# Refining a minibinder against translation initiation factor IF-3

The surface of IF-3 covered by this binder runs across a set of strands, an adjoining loop and one side of a helix, mixing hydrophobic side chains with polar and charged ones. The target is a translation initiation factor from bacterial candidate phyla, and the binder is a helical protein of 63 residues. All structures and effects on binding are computed estimates, and none has been tested by experiment.

Target sequence: MPCLRYDNRIQEFRINKQIDAPKLRVIDEAEGNLGVMDLRDALKAAEEKGLDLVLIVPTVSPPIAKITNYDKFRYQKEKEFKKQKQAQKAPDLKQIQISVKEAKNDLLTKVKKLEKFMEAGHKIEIQMTLRGREKFMKDWATMKLKEFLTLISVPYNITQEIKQGGRGMTIQIDKQR

Starting binder: QKFEFNEEQEKLIDIMIEFIVNNSSPDKAIFLEWLKRRGIKSFSEEQLEAFLEVFEKLWEFRQ

A model of the two together, with the target as the first chain:
């Protein structure tokens, strides 16, 4: 069931006469903390400055309001909200470890995990751990890594080609598009 | 659903407001840790949540 979640939209603020509280702690953009005052006095202070009284913290007593230009305030919050959404889309690099002798059923379980990470927008690093004499059979290990890639059912891009290291080899992929 | 704070707790809120509004703290994490050290030990869990909401909102709107 879809919900109208406030975090997906610009936060709405009660302003001016929409505020229903007998007393407010008031912050002025230019003069700073004005302290606690009656709603009537807070409204008068905002009106005398040609500004708005904006309720920023309704959940405490007395509630906290700010005297500011509401249109400018909303515009600034819209810009910050858009920046937060872009930052929240930054992917993590998720790691999937496999071994050369791993059974197909175990590999398929790891493919499902990998596909879920890619659907969530994460980059994937697949690490093949080489043990003992496996470290000397790198062509075979490369073949097994390629076989693992064939099990992936969703389109992907290789973002880092196969790279050899002390613990074995790695490849990085992410979701195509 | 409004939370009330006692007189000592309200003084901490005033200190928080002054520091945030006057841009007296250059780093959010350092200032939050400083606040925790000054006296949130008397807060109930619910009061602590309300206090932290106030901190986050004030920081968000600090200009």
């Amino acid at each position: 069931m879809p919900c109208l979640r406030y975090d997906n939209r610009i936060q709405e603020f009660r302003i001016n006469k929409q505020i229903d509280a007998p007393k407010l702690r008031v912050i002025d953009e230019a003069e700073g903390n004005l302290g606690v005052m009656d709603l009537r006095d807070a409204l008068k202070a905002a009106e005398e400055k040609g500004l708005d009284l904006v309720l920023i913290v309704p959940t405490v007593s007395p509630p906290i309001a700010k005297i500011t230009n509401y249109d400018k305030f909303r515009y600034q919050k819209e810009k910050e909200f858009k920046k937060q959404k872009q930052a929240q889309k930054a992917p993590d690099l998720k790691q999937i470890q496999i071994s050369v002798k791993e059974a197909k059923n175990d590999l398929l379980t790891k493919v499902k995990k990998l596909e879920k990470f890619m659907e969530a927008g994460h980059k994937i690093e697949i690490q093949m751990t080489l043990r003992g004499r496996e470290k000397f059979m790198k062509d075979w290990a490369t073949m097994k890594l390629k076989e693992f890639l064939t099990l992936i059912s969703v389109p992907y891009n290789i973002t880092q080609e196969i790279k050899q290291g002390g613990r074995g080899m790695t490849i990085q992929i992410d979701k195509q598009r | 659903q409004k939370f009330e704070f006692n007189e000592e707790q309200e003084k901490l809120i005033d200190i928080m407001i002054e520091f945030i509004v006057n841009n007296s703290s250059p780093d959010k994490a350092i200032f939050l840790e400083w606040l925790k050290r000054r006296g949130i030990k008397s807060f109930s869990e619910e009061q602590l949540e309300a206090f932290l909401e106030v901190f986050e909102k004030l920081w968000e709107f600090r200009q």

Each variant is made from, and compared with, the baseline, meaning the best design so far. Target residues are always labeled as such; all others belong to the binder.

## Variant 1

Asp14Glu + Phe61Gln ranks worse than the starting design, which remains the baseline. Asp14 in helix 1 originally forms a salt bridge with target Arg25, while Phe61 in helix 3 nestles among target Phe13, Ile56, Phe73 and Lys77. The variant cannot be placed reliably on the target. Losing the aromatic ring is a plausible cause, but the longer acid may also contribute.

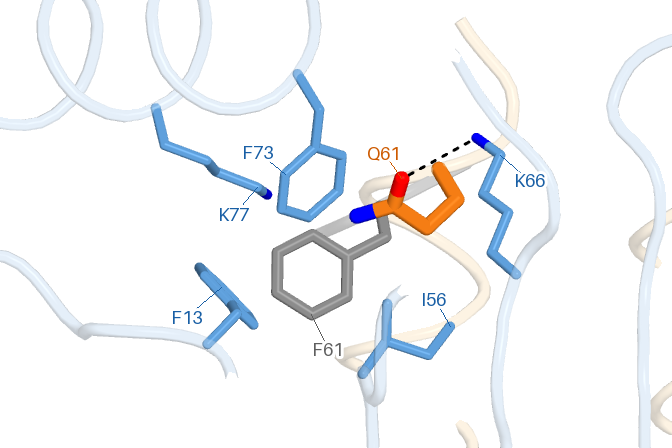
Phe61Gln, with the old side chain in gray, the new one in orange, and target Phe13, Ile56, Lys66, Phe73 and Lys77 in blue. Here and below, any dashes link polar atoms that lie close in one sampled model; some don't hold up in repeat predictions, and the text doesn't count them.

## Variant 2

With Leu58Val, predicted affinity rises, and the variant becomes the baseline. Both side chains reach from helix 3 to target Ile27. Elsewhere, Glu18 gains a hydrogen bond and packing with target Asn33, suggesting that the smaller valine lets the binder settle differently.

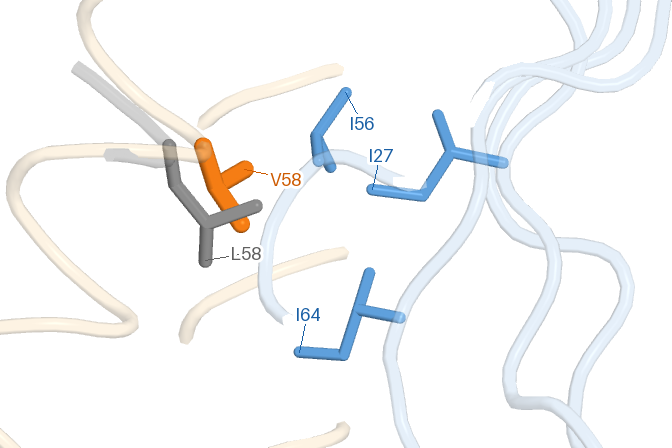
Leu58Val beside target Ile27, Ile56 and Ile64.

## Variant 3

Lys2Val + Val54Thr scores below the baseline and is discarded. Lys2, in the opening loop, had rested against target Thr59, and Val54, in helix 3, against target Val60 and Ile64. The new binding arrangement is uncertain. Threonine resembles valine in shape, but its hydroxyl may be costly to bury among hydrocarbons.

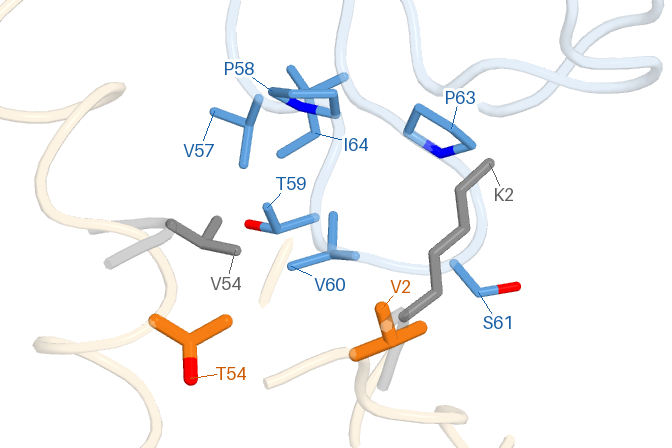
Lys2Val + Val54Thr near target Val57, Thr59, Val60 and Ile64.

## Variant 4

Ile13Val leaves predicted binding essentially unchanged, so the baseline stands. Isoleucine in helix 1 lies against target Arg25, whereas valine, one carbon smaller, only grazes it. That extra packing appears to contribute little.

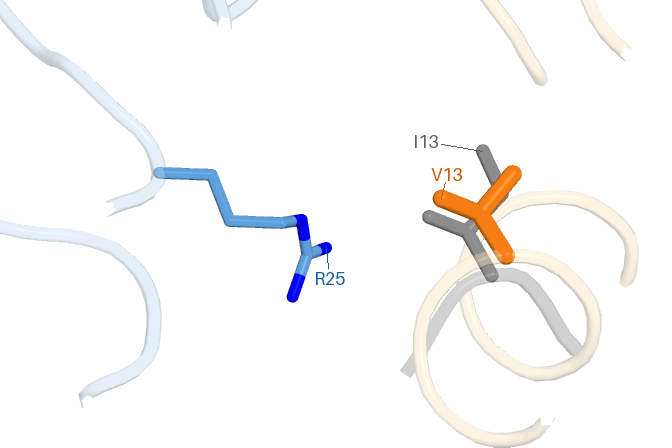
Ile13Val next to target Arg25.

## Variant 5

Predicted binding is reduced by Phe3Asn + Asp14Asn + Lys57Ile, and none is kept. In the baseline, the Phe3 backbone hydrogen-bonds to target Thr59 and Ser61, Asp14 engages target Arg25 and Asn33, and Lys57 in helix 3 meets target Gln11 and Val57. No dependable complex emerges for the variant. Neutralizing Asp14 rules out its salt bridge, although that cost cannot be separated from the other changes.

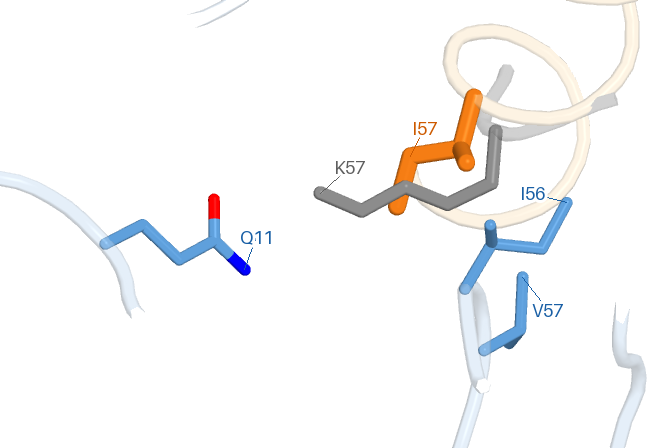
Lys57Ile with target Gln11, Ile56 and Val57.

## Variant 6

Glu4His + Ala50Gly scores about level with the baseline and is not retained. Histidine in the opening loop makes fuller contact with target Ser61, while position 50 in helix 3 still only brushes target Val60. Phe3 gains packing against target Thr59 and Val60 as Lys2 loses its own against target Thr59, so the changes may offset one another.

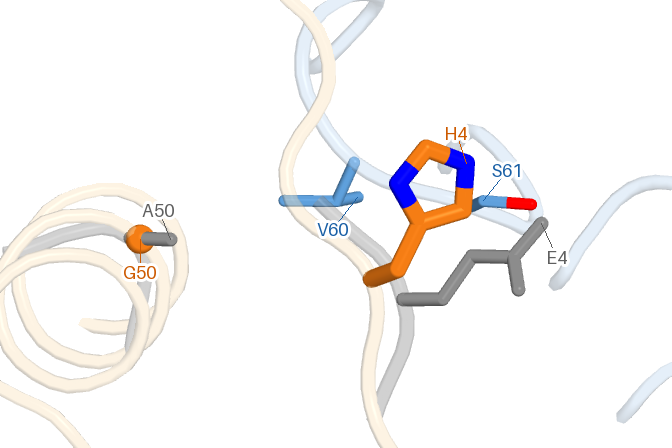
Glu4His + Ala50Gly alongside target Val60 and Ser61.

## Variant 7

Phe3Tyr + Glu10Asp ranks about the same, leaving the baseline in place. Tyr3 preserves the backbone hydrogen bonds to target Thr59 and Ser61, which do not directly involve the side chain. In helix 1, Asp10 forms a salt bridge with target Arg25, which Glu10 hardly reached. A new contact evidently need not improve the prediction.

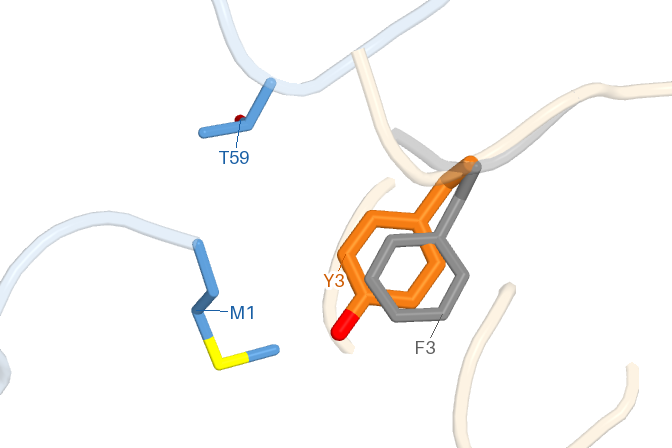
Phe3Tyr near target Met1 and Thr59, with the old binder superimposed on the new pose.

## Variant 8

Phe43Trp + Phe61Tyr + Gln63Asn scores above the baseline and replaces it. Tyr61 retains the ring's packing and adds a hydrogen bond to target Gln11. At the chain's end, Asn63 turns a glancing contact with target Lys66 into a backbone hydrogen bond. Loop position 43 has no consistent target contact before or after. Adding polar bonds while preserving the aromatic fit may explain the gain, though no substitution is isolated.

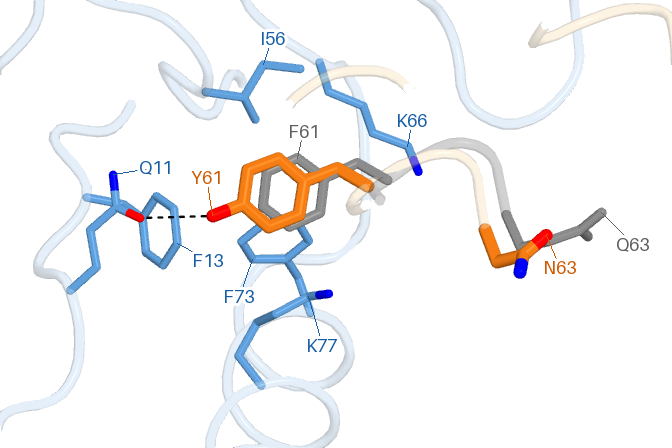
Phe61Tyr + Gln63Asn among target Gln11, Phe13, Ile56, Lys66, Phe73 and Lys77.

## Variant 9

With Glu4Met + Val54Asn + Asn63Ser, predicted affinity falls sharply, and the baseline is kept. Previously, Glu4 skimmed target Ser61, Val54 covered target Val60 and Ile64, and Asn63 had a backbone hydrogen bond with target Lys66. The variant's placement is unresolved. As in variant 3, a polar group at position 54 is a suspect, but again it arrives with other changes.

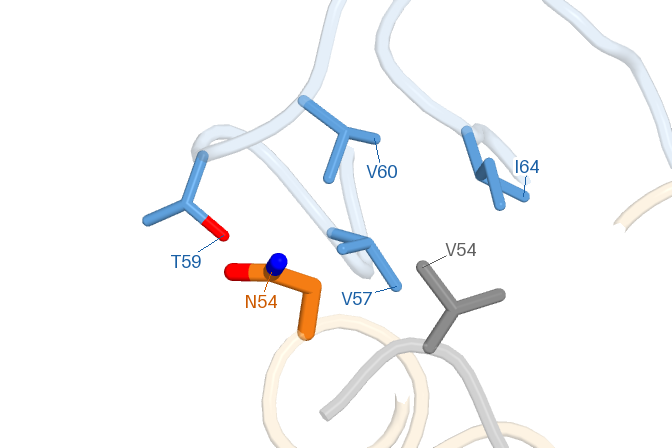
Val54Asn near target Val57, Thr59, Val60 and Ile64, with the variant superimposed on the earlier pose.

## Variant 10

Lys2Pro + Glu18Asn improves predicted binding, and both carry forward. Lys2 lay against target Thr59, Val60 and Pro63; proline instead meets target Val60 and Ser61. Asn18 in helix 1 keeps the hydrogen bond to target Asn33 with less packing. Proline restricts backbone motion and might steady the neighboring Phe3 hydrogen bonds, although either substitution could be responsible.

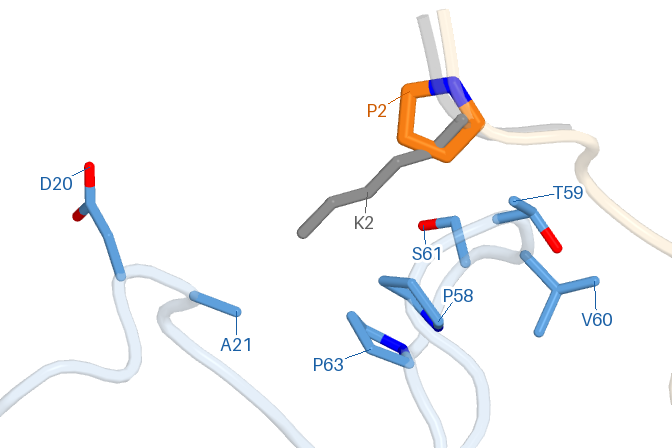
Lys2Pro beside target Thr59, Val60, Ser61 and Pro63.

## Variant 11

Asn18Asp + Ile20Val makes little difference to predicted affinity, and neither is adopted. Aspartate, like asparagine, hydrogen-bonds to target Asn33, so this contact seems to tolerate a charge. Position 20 in helix 1 has no lasting target contact with either side chain.

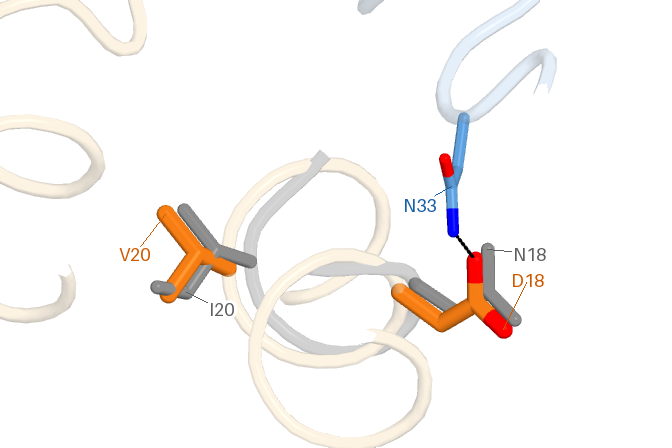
Asn18Asp + Ile20Val with target Asn33.

## Variant 12

Ile13Val, made on the current baseline, again ranks about the same and is set aside. This time valine maintains the packing against target Arg25. Elsewhere, Trp43 gains a backbone hydrogen bond to target Arg133, Leu48 leans on that arginine, and Leu52 meets target Lys135. These distant additions bring no clear predicted benefit.

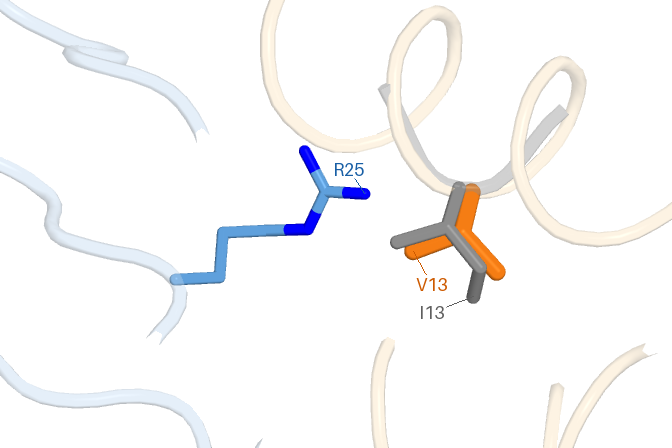
Ile13Val and target Arg25, with the old binder overlaid on the new pose.

## Variant 13

Glu10Asp + Ser25Asp ranks better and becomes the baseline. Position 10 now forms a salt bridge with target Arg25 as either acid, and loop position 25 has no regular target partner. Farther away, Leu32 and Lys36 in helix 2 gain packing against target Phe136, and Ile40 gains a backbone hydrogen bond to target Arg133. Contacts at the substituted positions do not explain the improvement.

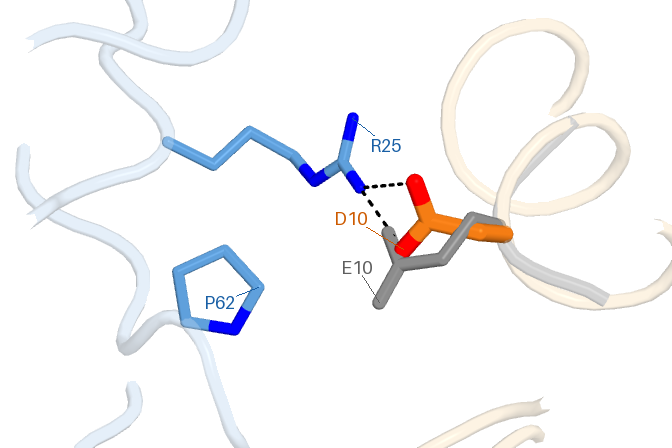
Glu10Asp near target Arg25 and Pro62, with the old binder overlaid on the new pose.

## Variant 14

Predicted affinity rises with Ile13Val + Lys57Leu + Arg62Val, and all three are retained. Val13 still contacts target Arg25, and Leu57 takes over lysine's packing against target Val57. At the end of helix 3, Arg62 only brushed target Lys66, whereas Val62 sits against target Ile27. Meanwhile, Val54 loses target Ile64 and Val58 loses target Ile27. Since Ile13Val alone was neutral twice, the gain probably involves one or both replacements of charged residues beside hydrophobic surface.

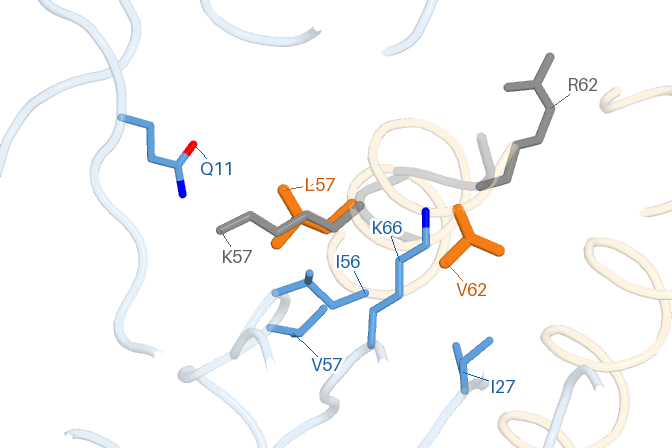
Lys57Leu + Arg62Val with target Gln11, Ile27, Ile56, Val57 and Lys66.

## Variant 15

Glu4Gln + Trp43Tyr + Leu57Gly scores far below the baseline and is dropped. Position 4 remains marginal, but Tyr43 lacks the backbone hydrogen bond that Trp43 made to target Arg133, and Gly57 scarcely reaches target Ile56 and Val57. Glycine removes leucine's packing surface and may also destabilize helix 3. Val54 and Val58 regain packing, while Pro2, Lys36 and Glu45 lose some, so the disturbance appears widespread.

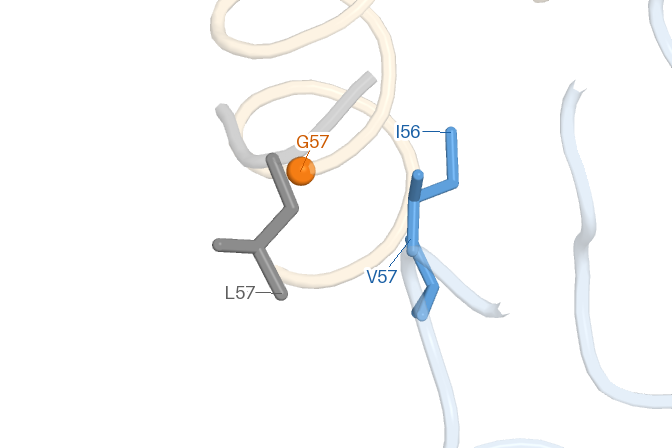
Leu57Gly opposite target Ile56 and Val57.

## Variant 16

Glu4Leu + Phe5Val + Leu52Ile greatly reduces predicted binding, so the baseline holds. Position 4 still just grazes target Ser61. In the same loop, valine makes only slight contact with target Val60, where Phe5 had packed, and Ile52 in helix 3 loses leucine's contact with target Gly132. Lys36 and Ile40 also lose interactions. The result may reflect poorer shape matching, since hydrophobic side chains differ in reach and branching.

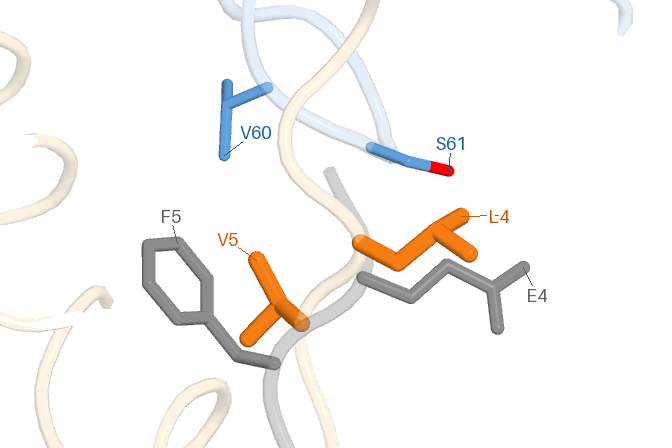
Glu4Leu + Phe5Val beside target Val60 and Ser61.

## Variant 17

Pro2Val + Ile40Leu + Glu56Ile ranks far worse and is not carried forward. Val2 keeps proline's contacts and adds target Thr59, while position 56 in helix 3 loses only a faint contact with target Gly166. Loop residue 40 loses both its backbone hydrogen bond to target Arg133 and its packing against target Phe136. Glu45 also gives up a salt bridge with target Arg133, and Leu48 leaves target Gly132, making disruption of this patch a likely explanation.

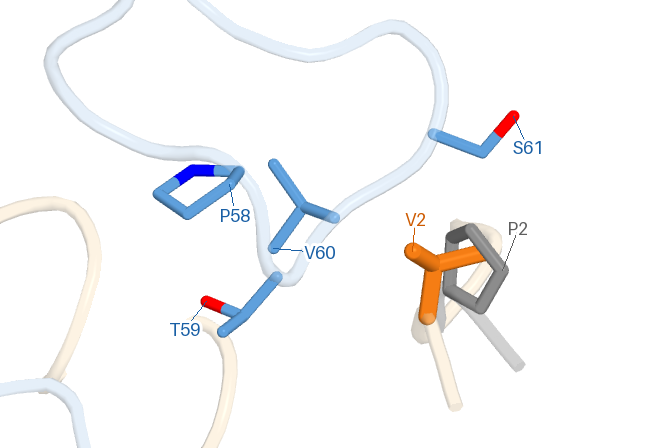
Pro2Val along target Pro58, Thr59, Val60 and Ser61.

## Variant 18

With Val54Ala + Glu60Leu, predicted binding is improved, giving a new baseline. Ala54 only lightly touches target Val57 and Val60, giving up valine's firmer contact with the latter. Leu60 in helix 3 preserves the backbone hydrogen bond to target Lys77. Ile17 and Val58 gain packing against target Ile64, as Glu4 does against target Ser61. A smaller nonpolar residue at 54 may let its neighbors approach, though removing the charge at 60 could also matter.

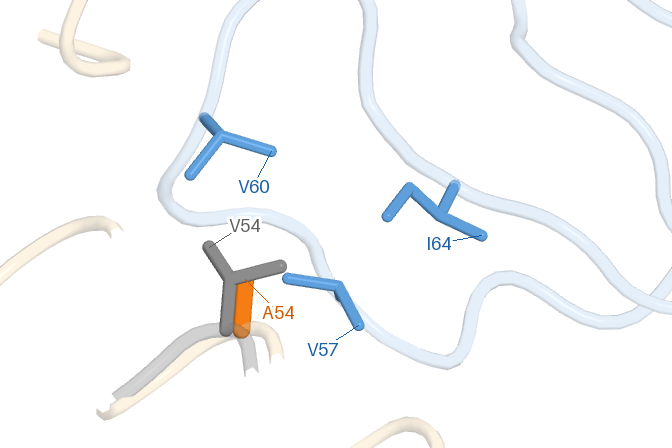
Val54Ala near target Val57, Val60 and Ile64.

## The final design

Variant 18 is the best overall and ranks far better than the start, with a confidently predicted interface. It carries Lys2Pro + Glu10Asp + Ile13Val + Glu18Asn + Ser25Asp + Phe43Trp + Val54Ala + Lys57Leu + Leu58Val + Glu60Leu + Phe61Tyr + Arg62Val + Gln63Asn.

Final binder: QPFEFNEEQDKLVDIMINFIVNNSDPDKAIFLEWLKRRGIKSWSEEQLEAFLEAFELVWLYVN

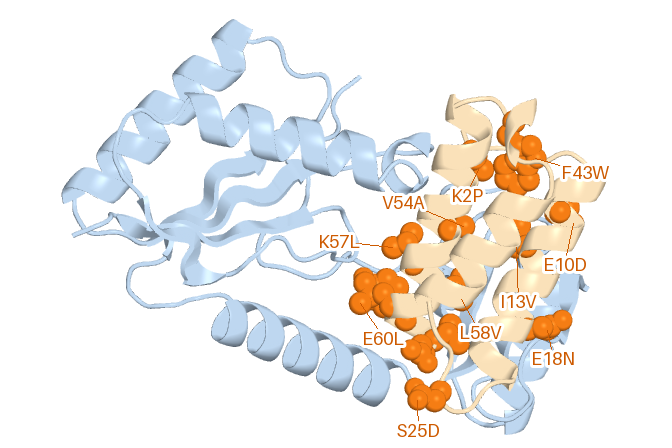
The final complex, with the target in pale blue, the binder in pale orange, and side chains that differ from the start as orange spheres.

## What this target wants from a binder

The predictions favor a nonpolar face on helix 3, with Leu57, Val58 and Val62 covering target Val57, Ile64 and Ile27. Beside them, an aromatic residue at 61 fits among target Phe13, Ile56, Phe73 and Lys77, and tyrosine also reaches target Gln11.

On helix 1, they favor acids at 10 and 14 to pair with target Arg25, hydrophobic packing from Ile17, and a hydrogen-bonding side chain at 18 for target Asn33. Position 13 accepts isoleucine or valine. The opening loop holds target Thr59 through Ser61 using the backbone of residue 3, flanked by Pro2 and Phe5. A further patch, around target Gly132, Arg133 and Phe136, receives backbone hydrogen bonds from Ile40 and Trp43 and packing from helices 2 and 3.

The cautions are inferences, because every setback combines several substitutions. The predictions argue against a polar residue at 54, glycine at 57, removal of the ring at 5 or 61, loss of the charge at 14, and even conservative replacements at 40, 43 or 52 that loosen the contacts around target Arg133.